The binder covered a stretch of β-strands on the BppU N-terminal domain-containing protein from Desulfosporosinus, a surface where phenylalanines and small side chains lay beside polar and charged ones. All structures and binding effects described here were computed predictions, not experimental findings.

Target sequence: MPYLTTGLIDNTTVERVRQSSRLTVEISNKDTSTVAIQIEGFLQSGTTKVKYVDEFFTLAAGTVELRTYYVQFDAYEFQFFVSSQFVDVSAWGKDVAGKITTAFRIIVEEVI

Starting minibinder, 90 residues: MDPEELRKKLSEEKNFEILEFKYFPKYGKLFIRLNVPRNGKKAAVMALVEEDGKARVIVYDANTGDKEGEIVDVENLIDAIKEKVKKVLQ

Backbone model:
């Protein structure tokens, strides 16, 4: 299951307030060896997704990585490619004060 | 290079063990995982091939954590893997 996504997330301003200013991503390597991770972040511009995050790295066995991303867009999506089924990815949105505003279920994308 | 041609070229490499080769048509990405043994050691490879013909590749030793990564034209992917395996598994 090498591919994970948040799907397209609506973050449109409501009553002058944007739900989330930052997205925190937690990546936990529960495998017994080093794994490779690709993170891609996209913002929606009209009918087009524009990639603004592109990170490619390794993560040591049994470790956890926290990364935080700017998401003050009307819509955004994060995609994750991982080298092991024993990598867990969690993501949640935070407002400017650091309060958690949403938690996302990461969806495994099937190969068609 | 189309995915079938790339898979054939990867299969022609004696030392390359293909672990995953999956095309994601919704996203236009080809996901590849390999093991490449060398001199009693083994390197892991993860590559993503984009529609524009660029490939993102990382080669790493899962035991030491040594790694080498690059973005290359897909036509150079196999040579880039071989070069990085030598560096990672010195």

At the start, binder Met46, Leu48, Ile58 and Tyr60 covered the patch around target Ala36, Phe56 and Phe81. Binder Lys29, Glu50 and Arg56 formed salt bridges with target Glu40, Lys51 and Asp54, respectively. All swaps were made in the binder.

Trial 1 introduced Leu48→Asn/Ile58→Leu, and the binder ended up with better predicted binding than the start. Asn48 kept the contact with target Phe81, while Leu58 held on to target Phe56 and Phe57 and also reached Ala36. Leucine's different branching may have fitted this patch better, though the trial did not separate the swaps. This design became the current lead.

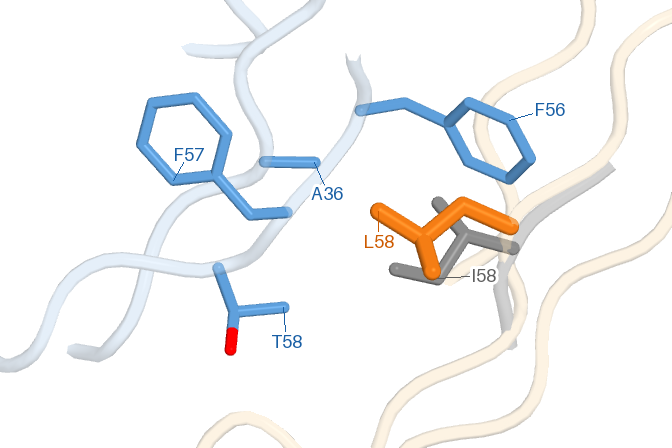
Ile58→Leu beside target Ala36, Phe56 and Phe57, with the old side chain gray, the new one orange and target residues blue. Each close-up shows one of several predicted models, with close polar atoms joined by dashes; the text goes by what most predictions agree on, which may be fewer bonds.

In trial 2, our model estimated that Tyr27→Arg/Leu58→Ile left binding about unchanged. Arg27 traded tyrosine's contacts with target Gln79 and Glu109 for a salt bridge to Glu77, close to the target's like-charged Lys49. Ile58 gave up target Ala36. A gain and a loss may have cancelled, and neither swap was kept.

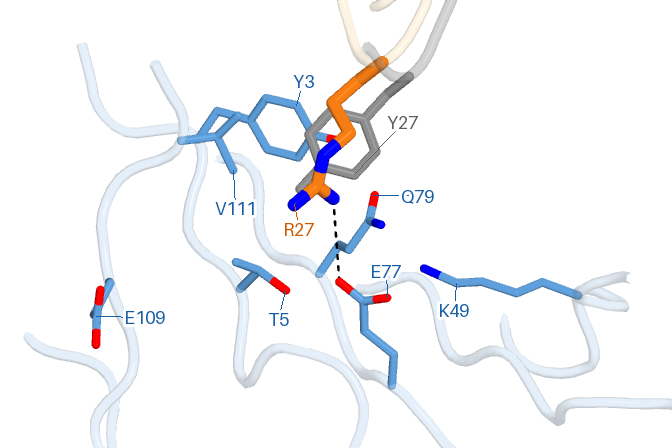
Tyr27→Arg with target Tyr3, Lys49, Glu77, Gln79 and Glu109.

Carrying Phe31→Ile/Asn48→Phe in trial 3, the binder was predicted to bind worse than the current lead. Both positions still touched target Phe81, with Ile31 adding target Met1 and Phe48 adding Gln38 and Phe56. However, binder Arg33 lost its hydrogen bond to target Ser83, and binder Glu50 its salt bridge. The extra packing apparently did not make up for this, and the pair was dropped.

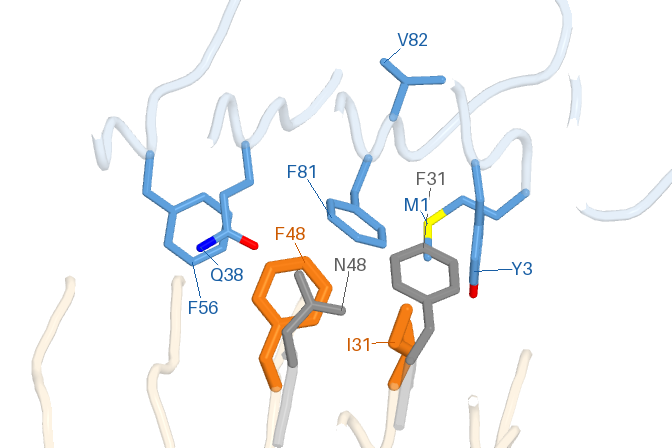
Phe31→Ile/Asn48→Phe with target Met1, Gln38, Phe56 and Phe81.

As for Val57→Leu/Ala62→Gly in trial 4, predicted binding ended up worse, and the current lead stayed. Binder position 57 only grazed target Phe56 either way, and Gly62 kept alanine's backbone hydrogen bonds to target Thr34. These contacts did not explain the decline, although glycine may have loosened the loop.

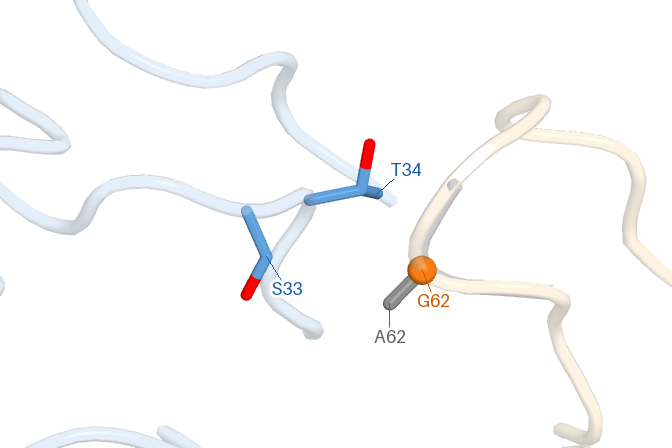
Ala62→Gly beside target Ser33 and Thr34.

Our model estimated that Tyr27→Arg alone, in trial 5, boosted binding. Tyrosine had rested against target Tyr3, Gln79 and Glu109. Arginine instead formed a salt bridge with target Glu40, hydrogen-bonded to Gln79 and touched Phe42, despite the nearby Lys51. A long, positive side chain plausibly suited the glutamates here. This design became the current lead, and since it differed from trial 2 only at binder position 58, it also supported leucine over isoleucine there.

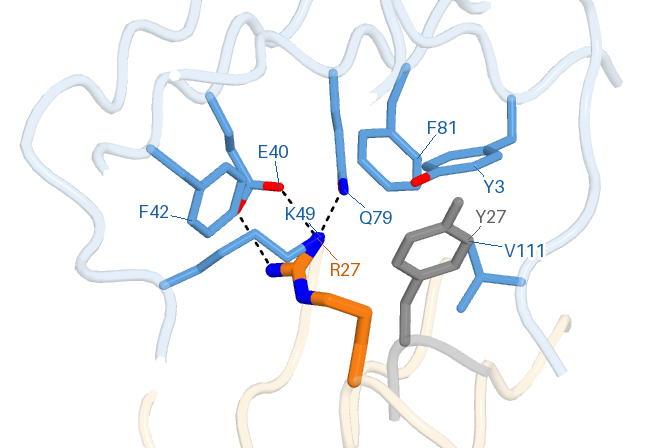
Tyr27→Arg with target Tyr3, Glu40, Phe42 and Gln79.

With Phe24→Met in trial 6, the binder was expected to bind worse than the current lead. The ring had spanned target Tyr3, Phe81 and Val111, whereas methionine reached only Tyr3. A narrow, flexible chain seemed a poor substitute for a broad aromatic face, and Phe24 stayed.

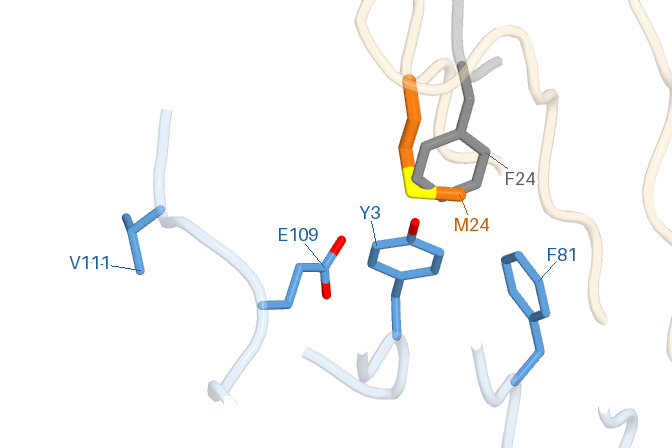
Phe24→Met among target Tyr3, Phe81 and Val111.

Trial 7 made the swap Lys67→Tyr, and computed binding ended up worse. Tyrosine kept lysine's contact with target Thr58 and added Phe57. Elsewhere, binder Phe24 lost target Phe81, and binder Arg27 changed partners. The local contacts offered no clear cause, and the swap was set aside.

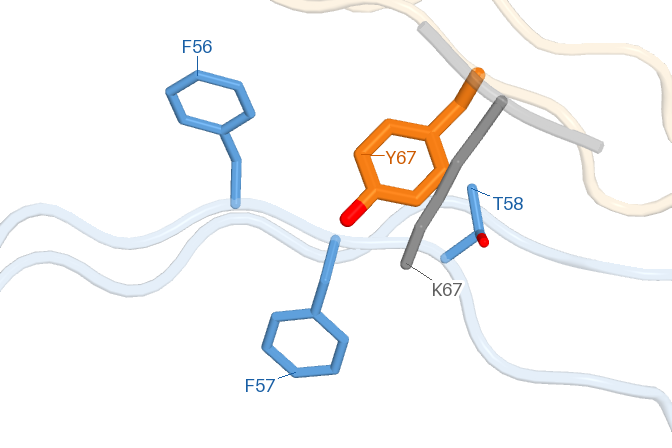
Lys67→Tyr near target Phe56, Phe57 and Thr58.

For trial 8, our model estimated that Glu20→Phe/Asn48→Leu/Lys67→Gln greatly diminished binding. Phe20 lost glutamate's hydrogen bond to the backbone of target Met1. Leu48 replaced a hydrogen bond to target Gln38 with packing against Gln38 and Phe56, while Gln67 gained a hydrogen bond to target Thr58. The binder also shifted on the target. Losing two polar anchors may have contributed, but no single swap could be blamed, and none was kept.

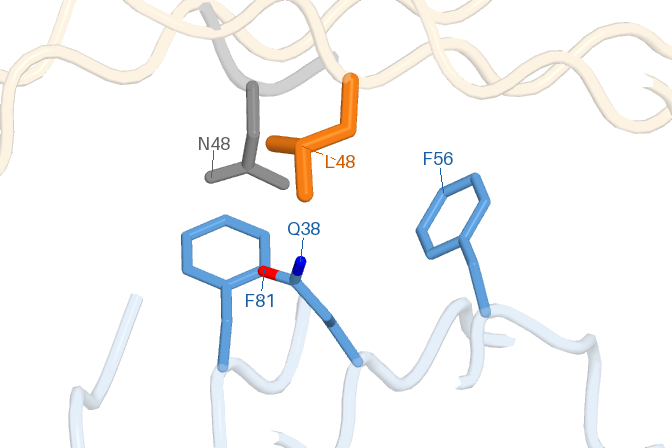
Asn48→Leu with target Gln38, Phe56 and Phe81.

Carrying Tyr60→Gln in trial 9, the binder was predicted to bind far worse than the current lead. Tyrosine had covered target Thr34, Val35, Ala36 and Thr58 and hydrogen-bonded to Ser83. The variant could not be placed reliably, so its contacts were unknown. A large ring lying over these small residues was probably a main anchor, and the swap was discarded.

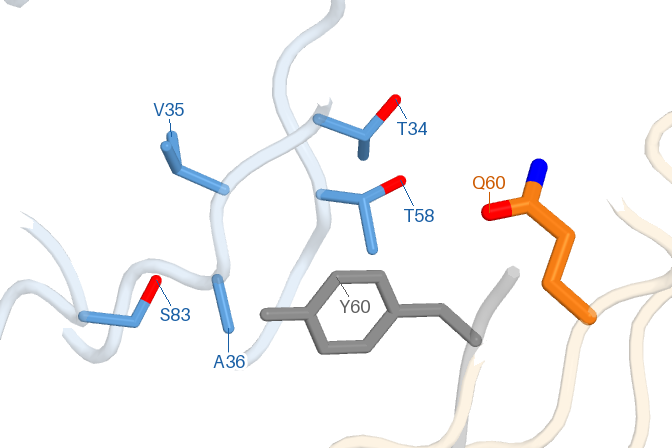
Tyr60→Gln with target Thr34, Val35, Ala36, Thr58 and Ser83.

As for Lys26→Met/Lys29→Asn/Asp61→Met in trial 10, modelled binding ended up far worse, with no dependable placement on the target. In the current lead, Lys26 had touched target Ile112, and Asp61 had only brushed target Thr34. Binder Lys29 had engaged target Gln38, Glu40 and Phe81, making its loss the likeliest cause, though not an isolated one. All three swaps were dropped.

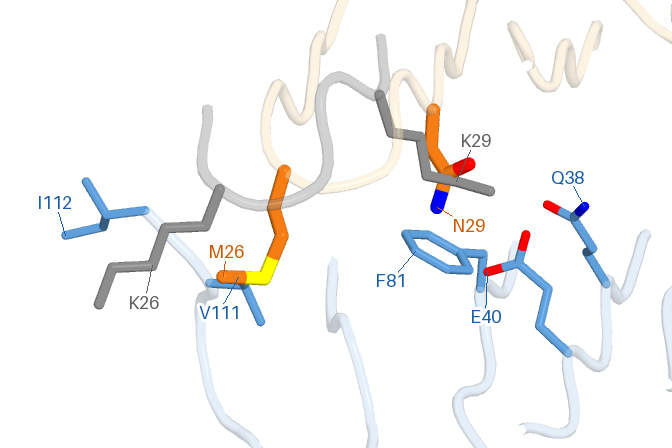
Lys26→Met/Lys29→Asn, laid onto the earlier design's pose, with target Gln38, Glu40, Phe81 and Ile112.

In trial 11, our model estimated that Met46→Val sharply diminished binding. Valine still met target Ala36 and Phe56 but lost methionine's contacts with Ile37 and Ser83. The short, branched side chain likely left the middle of the interface underfilled, and Met46 stayed.

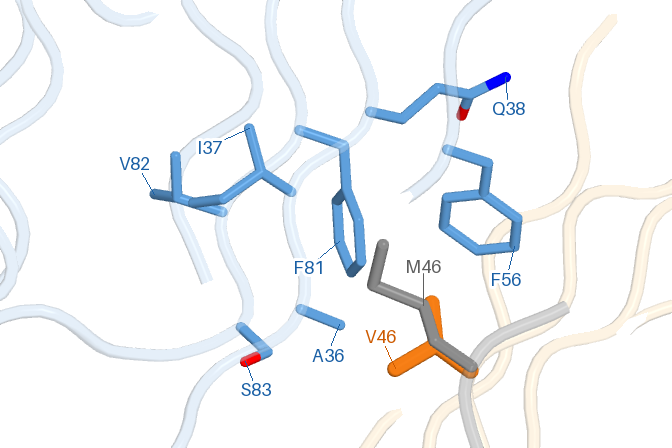
Met46→Val among target Ala36, Ile37, Phe56 and Ser83.

Bearing Glu50→Val in trial 12, the binder was expected to bind far worse than the current lead. Glutamate had paired with target Lys51 while sitting near the like-charged Glu40. Valine removed that repulsion, but it also lost the salt bridge and scarcely reached the target. The site appeared to need a longer side chain with a polar tip, and valine was not kept.

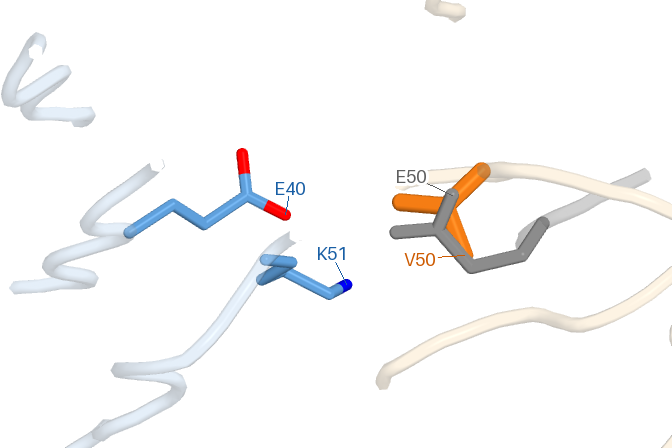
Glu50→Val beside target Glu40 and Lys51.

With Lys29→Phe in trial 13, predicted binding ended up far worse, and the binder's placement was uncertain. Lysine had lain against target Phe81 while making a salt bridge to Glu40 and a hydrogen bond to Gln38. A phenyl ring could supply neither polar interaction, which suggested that packing alone was insufficient. Lys29 was retained.

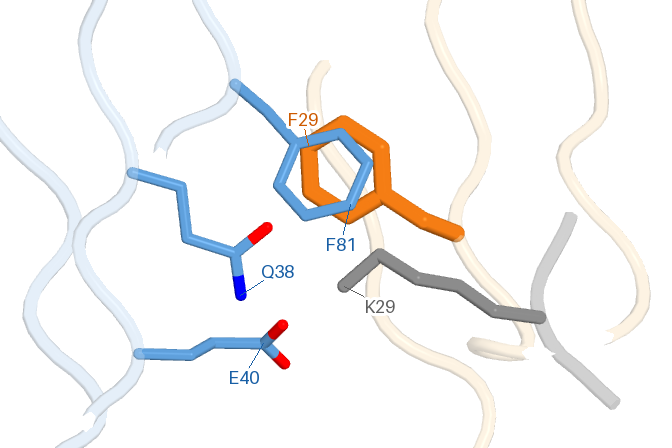
Lys29→Phe, laid onto the earlier design's pose, with target Gln38, Glu40 and Phe81.

Our model estimated that Pro25→Ala/Lys29→Leu/Met46→Tyr, in trial 14, diminished binding. Ala25 only skimmed target Ile112, where proline had packed, and Leu29 kept just target Phe81. Tyr46 exchanged target Ile37 and Ser83 for Phe81 and a hydrogen bond to Gln38. The decline was milder than in the other trials that removed Lys29, so either leucine was better tolerated or another swap partly compensated. The current lead was unchanged.

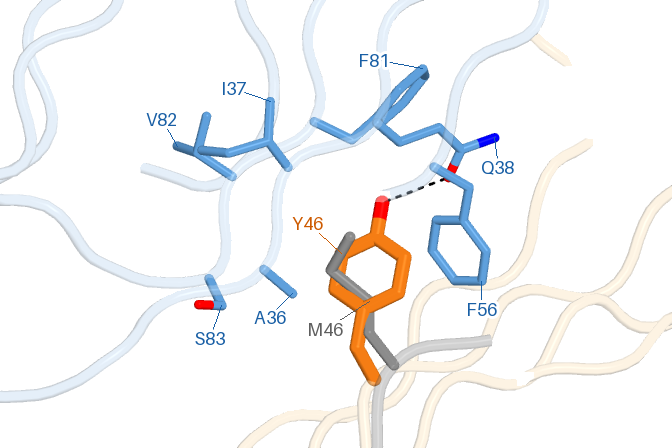
Met46→Tyr among target Ala36, Gln38, Phe56 and Phe81.

Carrying Glu50→Tyr/Tyr60→Trp/Ala62→Arg in trial 15, the binder was predicted to bind better than the current lead. Tyr50 gave up the salt bridge to target Lys51 but hydrogen-bonded to Gln38 and Glu40 without charge repulsion, a replacement valine could not offer. Trp60 covered the same small residues as tyrosine and traded the hydrogen bond to target Ser83 for packing there and a bond to the Thr34 backbone. Arg62 kept the backbone bonds to target Thr34 and added contact with Ser33. Any of these could have helped, and all three were carried forward.

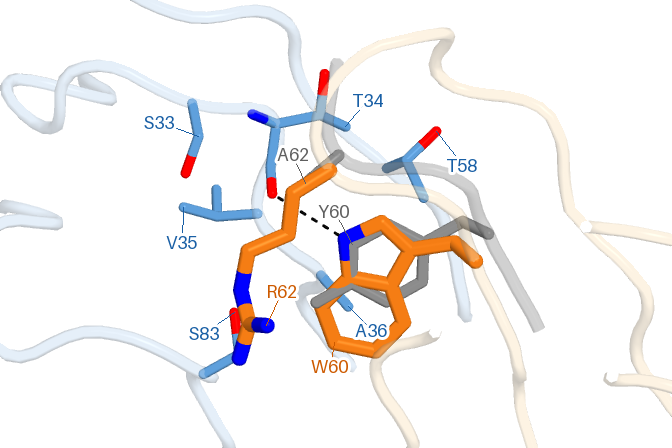
Tyr60→Trp/Ala62→Arg with target Ser33, Thr34, Ala36, Thr58 and Ser83.

As for Asn48→Ile/Arg56→Lys in trial 16, computed binding ended up worse. Ile48 pressed against target Gln38 and Phe56 but lost asparagine's hydrogen bond to Gln38 and its contact with Phe81. Binder Lys56 kept the salt bridge to target Asp54 and the contact with Phe56, but lacked arginine's packing against Asp54. Either loss could have mattered, and the pair was dropped.

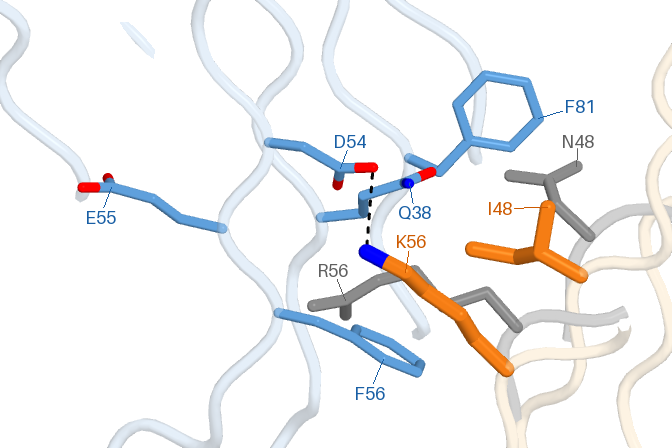
Asn48→Ile/Arg56→Lys with target Gln38, Asp54, Phe56 and Phe81.

The best design overall came from trial 15. It carried Tyr27→Arg/Leu48→Asn/Glu50→Tyr/Ile58→Leu/Tyr60→Trp/Ala62→Arg, had a confidently modelled interface, and was predicted to bind far better than the start.

Final sequence: MDPEELRKKLSEEKNFEILEFKYFPKRGKLFIRLNVPRNGKKAAVMANVYEDGKARVLVWDRNTGDKEGEIVDVENLIDAIKEKVKKVLQ

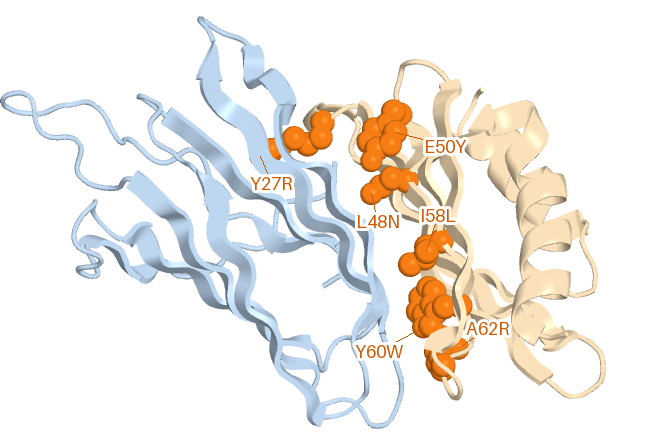
The whole final complex, with the target pale blue, the binder pale orange and side chains that differ from the start as orange spheres.

For packing, the predictions favored a large aromatic at binder position 60 over target Thr34 to Ala36, and a long methionine at binder 46 reaching target Ile37 and Ser83. They also favored binder Leu58 against target Phe56 and Phe57, and binder Phe24 against target Tyr3 and Val111.

Around target Gln38, Glu40 and the nearby glutamates, they favored polar partners on the binder: lysine at 29, arginine at 27 and, on evidence from combined swaps, asparagine at 48 and tyrosine at 50. Arg27 changed partners between models and finished with target Glu77 and Glu109, so its charge and reach seemed to matter more than any one pairing.

The predictions disfavored smaller side chains at binder positions 46, 50 and 60, loss of the ring at 24 or the charge at 29, and tyrosine at 67. Every combination that made position 48 hydrophobic again also fared worse, suggesting that extra nonpolar contact on this surface was a poor trade for its hydrogen bonds and salt bridges.